The target is a bacterial cold-shock protein: MAERETGTVKWFSNEKGYGFIVAEERDEDLFVHYSEIDADGFKSLEENDRVEFSVGHTDKGPNAQEVRVIG

The starting binder is a nanobody (VHH): QLQLVESGGGLVQAGGSLRLSCTASGRVDDMGWFRQGPGKEREFVALIEWDDGKTYYADSVKGRFTISRDNAKNTLYLQMNSLKSEDTAVYYCAAFIIDYDLDEVYRYWGKGTRVTVSS

A model of the two together, with the target as the first chain:
């Protein structure tokens, strides 16, 4: 089971399907693609949403994976 | 291969201002600024969507920094006002290219320009 972290959405573009999350424990901004959003409906995030995620490492750099809004 | 060339960094006293520039060698969908302070991870500063000019800012810089672009020169700017010692960092230009066929976002980074804010 991948380790889960929490963070806050810095910004997300619904039109372009990507954005950035700041991870609380790392104080690090992580790229997030809409395909990683674990939601029942539209895969979107709002600025300042609190989220839970795993950190993945891709050939394009680190990213947030399996992102779920918590609250 | 997209290339990004930053300039405008330097030493400035607290309360002062600097303007950073970054020129892209080709087409981009979005561009932005990130920074890495001493002993810290690289963090988001600001981003501008290239075609429509929509902007996003980190809370720590809102009201002090202004991101802008000049589409004709393919150049990104960051106007930094009311600088504080915590703004000391290497500032990296970033560009994002969206590949709708592959459903991917390619990320490109410049080499960085150093900003030092003295008290």

The site is mostly a face of beta strands, where the target's aromatic Trp11, Tyr18, Phe20, Phe31 and His33 lie alongside two loop lysines, Lys16 and Lys60. The starting binder covers target Trp11 with Phe44, Leu47 and Tyr56, and meets target Tyr18 with Phe96, Ile98 and Val105. Its Asp30 and Glu49 form salt bridges with target Lys16, and its Glu104 forms one with target Lys60.

Every structure and binding outcome here is a computer prediction, not a measurement. Residues are numbered sequentially along each chain, not by an antibody scheme. Each mutant is made from, and compared with, the best binder so far, called the working design.

## Mutant 1: Tyr106 and Arg107

Swapping binder Tyr106 to Phe and Arg107 to Ile greatly improves predicted binding. Arg107 lies against target Phe31, Lys60 and Gly61 and hydrogen-bonds to the target backbone. Ile107 gives up those bonds but still packs against Phe31 and Lys60, while position 106 loses its contact with that lysine.

Isoleucine plausibly suits the aromatic ring without placing a positive charge beside a lysine. However, the whole binder shifts, and neither swap is tested alone. Both enter the working design.

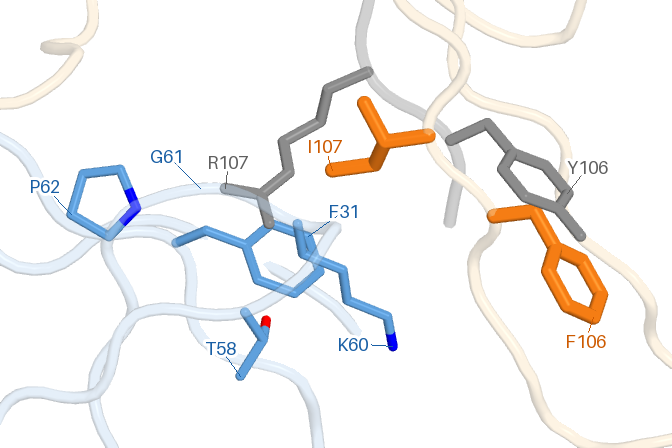
Arg107 to Ile and Tyr106 to Phe near target Phe31, Lys60 and Pro62, with old side chains gray, new ones orange and target residues blue. The close-ups each come from a single predicted structure, whose polar contacts are dashed; only those that persist from model to model count as bonds in the text.

## Mutant 2: Tyr56

With binder Tyr56 changed to Trp, the mutant is predicted to bind far worse. Either ring rests on target Trp11, but binder Asp103 and Trp109 lose hydrogen bonds to target His33 and Asp59, respectively. The larger ring may disturb how the rest of the binder sits. Tyr56 stays.

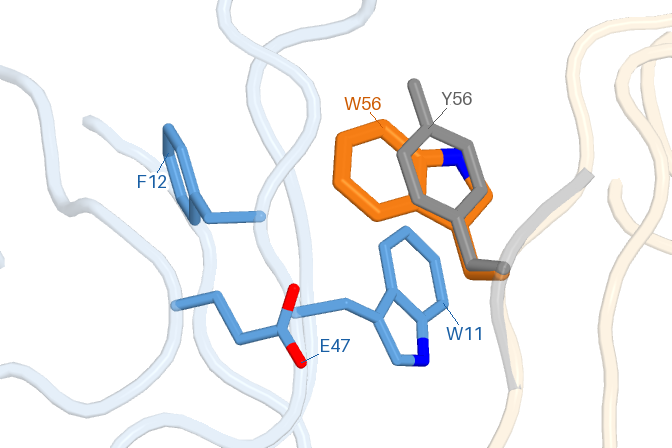
Tyr56 to Trp near target Trp11, Phe12 and Glu47, with the old binder laid onto the new pose.

## Mutant 3: Leu47 and Glu49

Binder Leu47 goes to Ile and Glu49 to Tyr, and predicted binding is sharply reduced. Position 47 still touches target Trp11, while position 49 trades its salt bridge with target Lys16 for simple packing. Binder Phe44 also moves from target Phe20 to Trp11. Tyrosine's bulk or isoleucine's different branching could be responsible, and neither swap is kept.

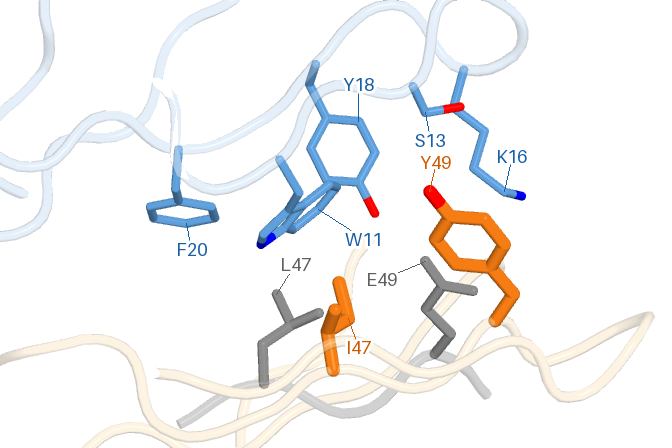
Glu49 to Tyr and Leu47 to Ile beside target Trp11, Lys16, Tyr18 and Phe20.

## Mutant 4: Asp30, Glu49 and Ile107

This mutant takes binder Asp30 to Ile, Glu49 to Arg and Ile107 to Val, and is predicted to bind much worse. It has no reliable placement on the target, so only the old contacts offer clues. Target Lys16 loses both acidic partners, one replaced by a positive charge that may repel it. Valine also offers target Phe31 less surface. The working design stands.

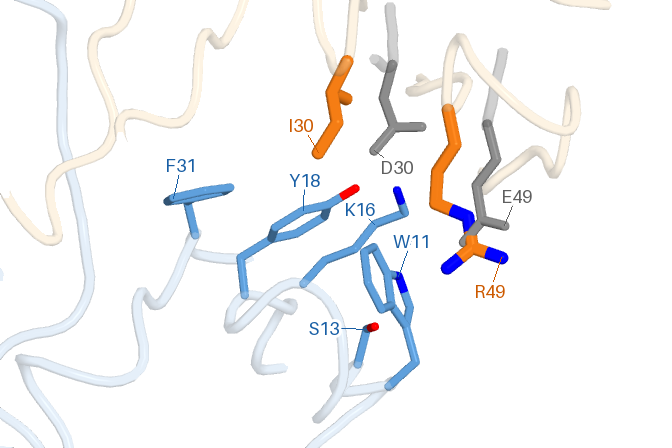
Glu49 to Arg and Asp30 to Ile near target Trp11, Lys16 and Tyr18.

## Mutant 5: Tyr56 and Ile98

Predicted binding is greatly reduced when binder Tyr56 changes to Glu and Ile98 to Leu. The original residues pack against target Trp11 and Lys16, respectively, but the new arrangement is uncertain. A carboxylate is probably a poor cover for tryptophan, although the altered shape at 98 may matter too. Both swaps are dropped.

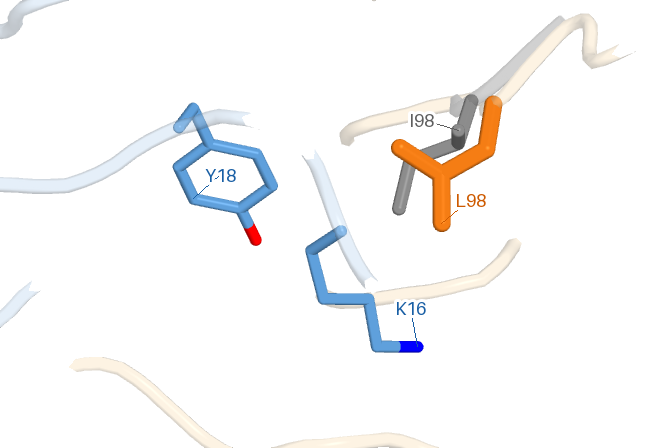
Ile98 to Leu beside target Lys16 and Tyr18.

## Mutant 6: Asp30, Tyr56 and Val105

Changing binder Asp30 to Gln, Tyr56 to Leu and Val105 to Asp makes predicted binding far worse. No dependable complex emerges, and the mutant is set aside. In the working design, Val105 nestles among target Tyr18, Phe31 and His33, where burying a charge should be costly. Glutamine also cannot reproduce the salt bridge to target Lys16. The effect of leucine beside target Trp11 cannot be separated from these changes.

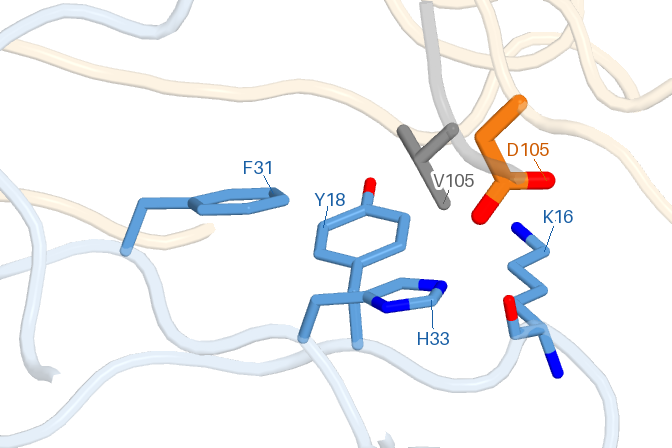
Val105 to Asp near target Tyr18, Phe31 and His33, with the mutant laid onto the earlier design's pose.

## Mutant 7: Leu47, Asp103 and Ile107

Here binder Leu47 goes to Trp, Asp103 to Thr and Ile107 to Trp, and predicted binding falls steeply. The mutant cannot be placed with confidence. Leu47 and Ile107 already touch target Trp11 and Phe31, respectively, so tryptophans may crowd these spots. Threonine may also disrupt Asp103's hydrogen bond to target Tyr34. None of the swaps is retained.

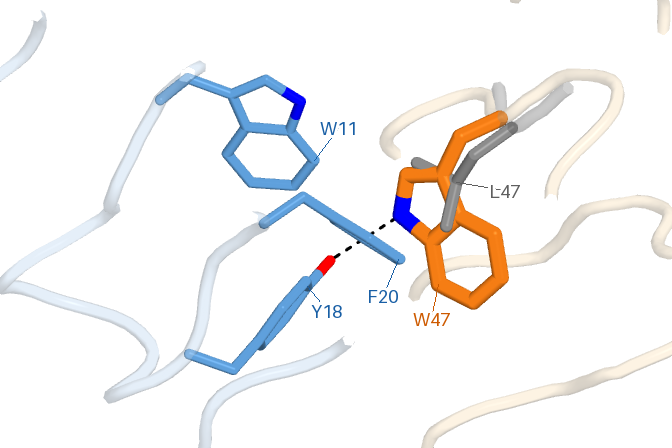
Leu47 to Trp near target Trp11, Tyr18 and Phe20.

## Mutant 8: Trp50

The single swap of binder Trp50 to Glu improves predicted binding. Neither side chain makes lasting contact with the target. The gains appear elsewhere: binder Asp51 forms a salt bridge with target Lys16, and binder Glu41 hydrogen-bonds to target His57. The effect is presumably indirect, perhaps through a repositioning of the neighboring Asp51. Glu50 joins the working design.

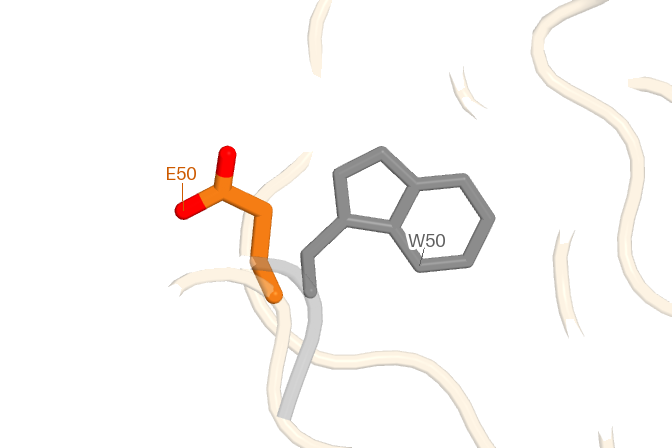
Trp50 to Glu, with no target residue close enough to draw.

## Mutant 9: Glu49, Tyr56 and Glu104

With binder Glu49 swapped to Met, Tyr56 to Leu and Glu104 to Asp, the mutant is predicted to bind better. Position 49 leaves target Lys16 for target Trp11, which binder Leu56 and Lys54 also touch, while binder Leu47 moves over to target Tyr18. Whereas Glu104 only grazes target His33 in the working design, the shorter Asp104 forms a salt bridge with target Lys60.

The acid at 49 may be dispensable because binder Asp30 and Asp51 already pair with Lys16. The gain belongs to the three swaps together, and all are carried forward.

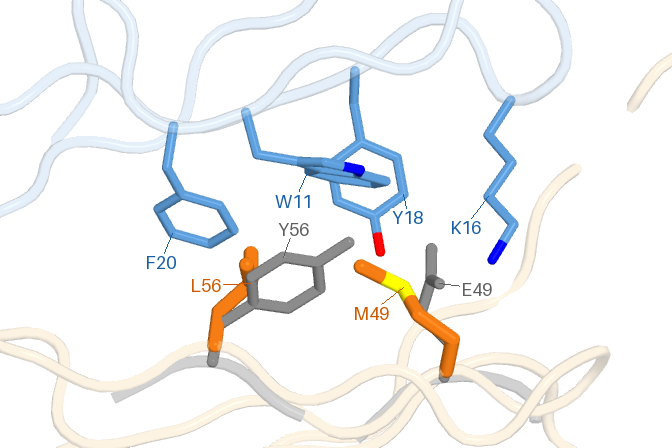
Glu49 to Met and Tyr56 to Leu near target Trp11, Lys16, Tyr18 and Phe20.

## Mutant 10: Asp104

Taking binder Asp104 to Tyr greatly reduces predicted binding. The salt bridge with target Lys60 disappears, and the new ring merely brushes target His33. Binder Trp109 also loses its hydrogen bond to the backbone of target Asp59. Both the missing charge and the added bulk may contribute, so Asp104 stays.

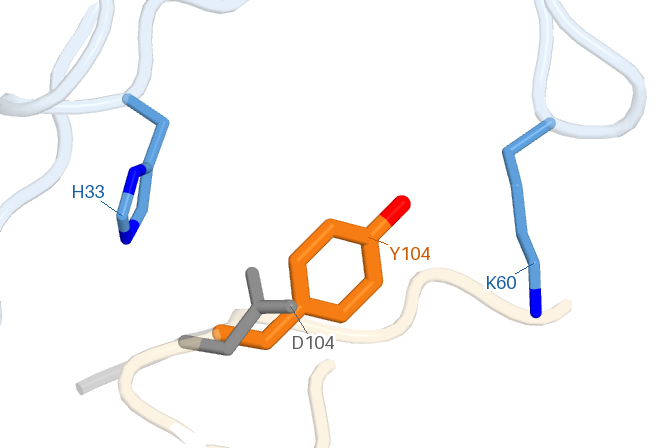
Asp104 to Tyr near target His33 and Lys60.

## Mutant 11: Asp30 and Phe96

Binder Asp30 to Gln, paired with Phe96 to Leu, gives much worse predicted binding. The new contacts are uncertain. Asp30 normally pairs with target Lys16 and hydrogen-bonds to target Tyr18, while Phe96 lies against target Tyr18 and Phe31. Removing either the charge or the ring could loosen this shared patch, and the pair is discarded.

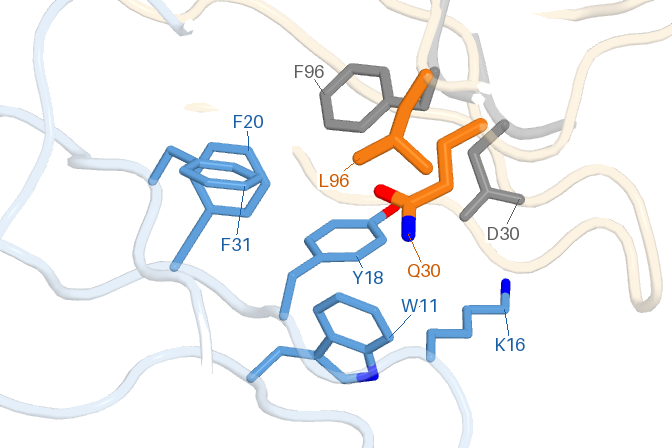
Asp30 to Gln and Phe96 to Leu near target Lys16, Tyr18 and Phe31, with the mutant laid onto the earlier design's pose.

## Mutant 12: Met49

When binder Met49 changes to Thr, predicted binding is essentially unchanged. Threonine still meets target Trp11, and binder Leu47 returns from target Tyr18 to that tryptophan, possibly compensating for the shorter side chain. The working design keeps Met49.

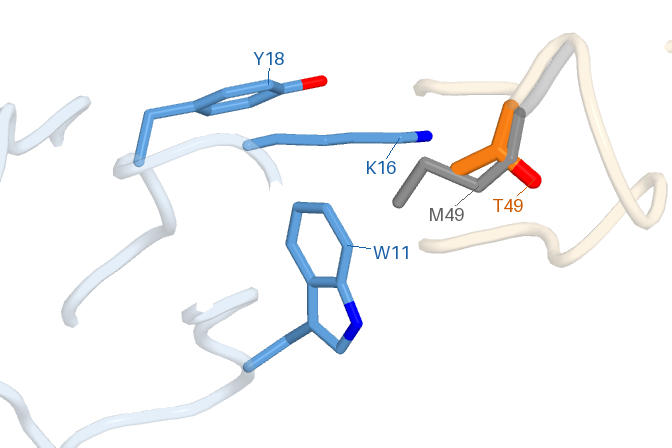
Met49 to Thr beside target Trp11, Lys16 and Tyr18.

## Mutant 13: Tyr100

Swapping binder Tyr100 to Lys leaves predicted binding about the same. Tyrosine only skims target Glu15 and Lys16, and lysine skims Glu15 without forming a salt bridge. An opposite charge seems to add little at such a loose contact. Tyr100 remains.

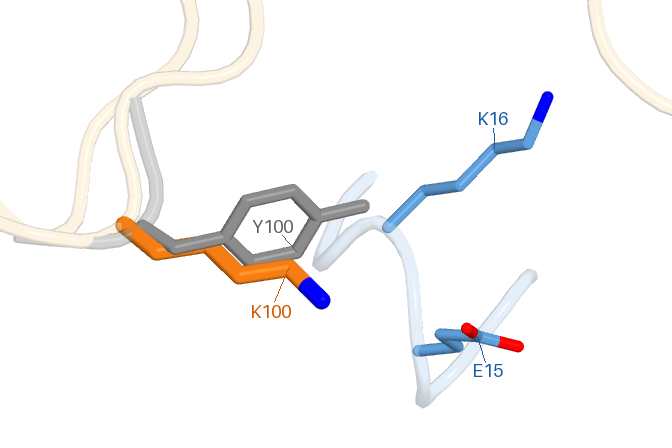
Tyr100 to Lys near target Glu15 and Lys16.

## Mutant 14: Met49, Leu56 and Asp104

This mutant returns binder Met49 to Glu and Leu56 to Tyr, takes Asp104 to Tyr, and is predicted to bind far worse. It finds no convincing position on the target and is dropped. The swaps replace nonpolar partners of target Trp11 and remove the acid facing target Lys60. Since Tyr104 alone is very damaging in mutant 10, the cost of the reversions is unclear.

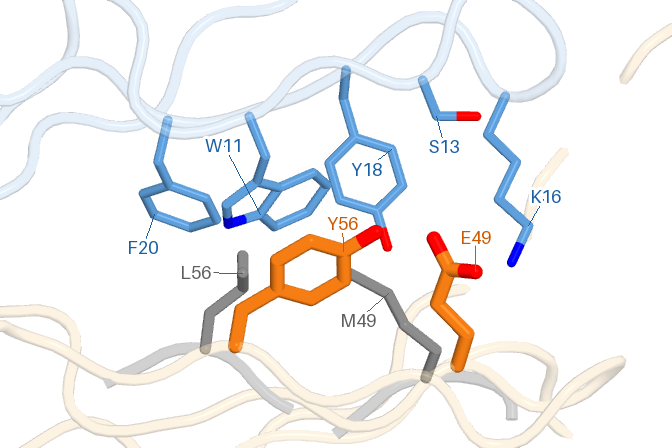
Met49 to Glu and Leu56 to Tyr near target Trp11, Lys16 and Tyr18.

## Mutant 15: Leu47, Phe96 and Val105

Binder Leu47 goes to Tyr, Phe96 to Leu and Val105 to Glu, and predicted binding is severely reduced. The modelled complex is too uncertain to interpret. All the original residues touch target Tyr18, and Phe96 and Val105 also meet target Phe31. Reshaping this nonpolar cluster while adding a charge probably spoils its fit, though no single swap can be blamed. None is adopted.

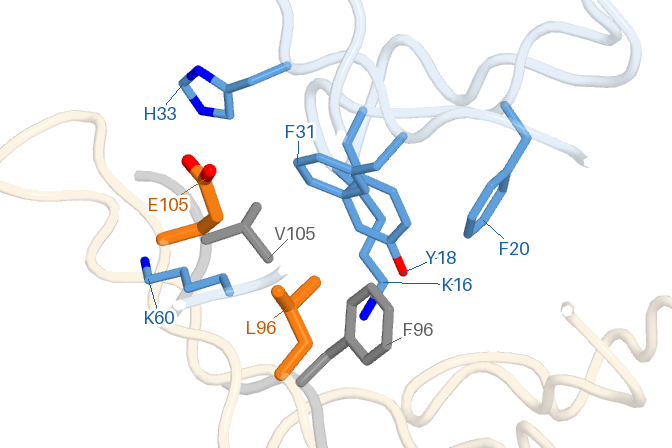
Val105 to Glu and Phe96 to Leu near target Tyr18, Phe20, Phe31 and His33.

## Mutant 16: Asp51

With Asp51 swapped to Tyr, the binder is predicted to bind much worse. Asp51 sits near the like charge of target Glu15 but forms a salt bridge with target Lys16. The mutant has no trustworthy pose, so the explanation is tentative: losing the bridge, or accommodating a large ring, outweighs any relief from repulsion. Asp51 is kept.

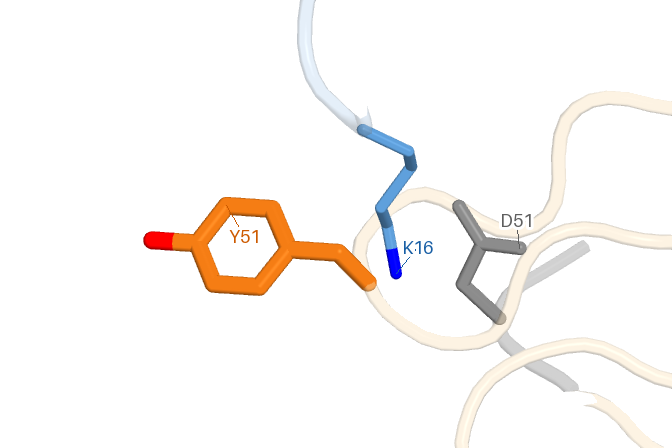
Asp51 to Tyr beside target Lys16.

## Mutant 17: Met49

Changing binder Met49 to Leu makes no appreciable difference to predicted binding. Leucine maintains the contact with target Trp11 and also reaches target Lys16. Together with the threonine result, this suggests that several uncharged side chains of modest size serve here. Met49 stays in place.

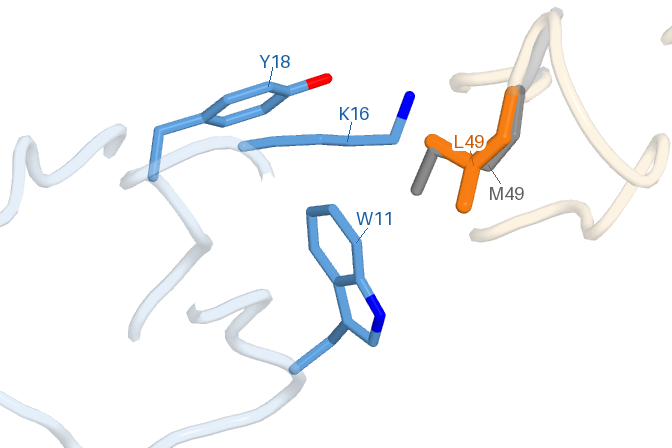
Met49 to Leu near target Trp11, Lys16 and Tyr18.

## Mutant 18: Asp51 and Leu56

The swaps of binder Asp51 to Gln and Leu56 to Ile strongly reduce predicted binding. Gln51 has no stable target partner, so this position's salt bridge to target Lys16 is gone. Ile56 keeps target Trp11 and adds target Lys10, but binder Lys54 leaves the tryptophan. The lost charge is a likely cause, consistent with mutant 16, although isoleucine may contribute. Neither swap is kept.

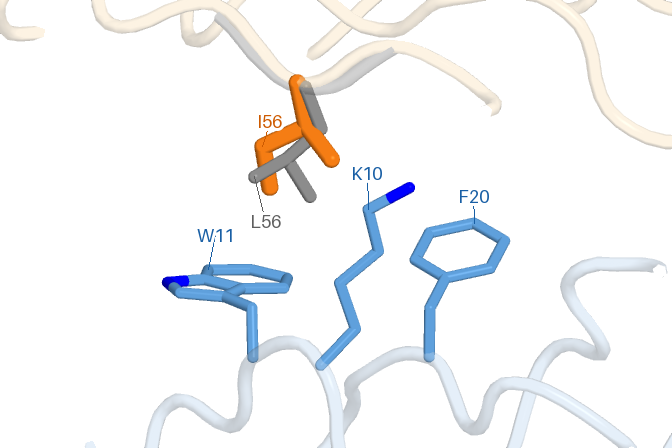
Leu56 to Ile near target Lys10, Trp11 and Phe20.

## What this target wants

The best design overall is mutant 9: QLQLVESGGGLVQAGGSLRLSCTASGRVDDMGWFRQGPGKEREFVALIMEDDGKTLYADSVKGRFTISRDNAKNTLYLQMNSLKSEDTAVYYCAAFIIDYDLDDVFIYWGKGTRVTVSS

It carries Glu49 to Met, Trp50 to Glu, Tyr56 to Leu, Glu104 to Asp, Tyr106 to Phe and Arg107 to Ile. It is predicted to bind far better than the starting nanobody, with a confidently modelled interface.

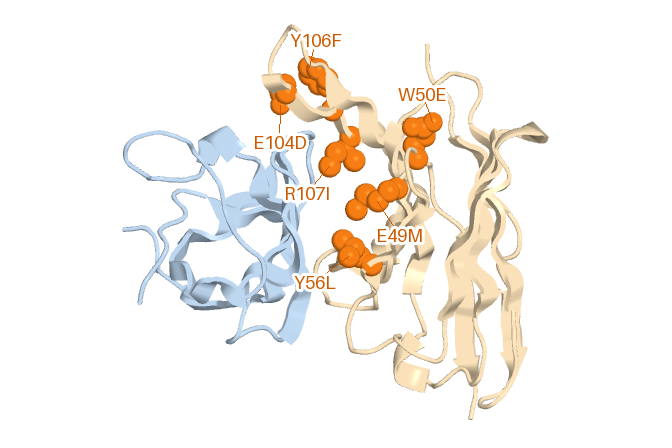
The final complex, with the target pale blue, the binder pale orange and side chains that differ from the start as orange spheres.

The predictions favor a nonpolar cover for the target's aromatic face. Binder Met49 and Leu56 meet target Trp11, with Thr or Leu serving about equally at 49. Binder Phe34 and Phe44 cover target Phe20, while binder Leu47, Phe96, Val105 and Ile107 together cover target Tyr18 and Phe31.

Around that face, the predictions favor acids for the target's lysines: binder Asp30 and Asp51 for Lys16, and binder Asp104 for Lys60. They also prefer Glu to Trp at binder position 50, despite its lack of steady contact.

The clearest things to avoid in the binder are tyrosine in place of the acids at 51 and 104, and tryptophan at 56. Less directly, the combined swaps argue against removing the acid at 30 or the ring at 96, placing an acid at 105, and putting large rings at 47, 49 or 107.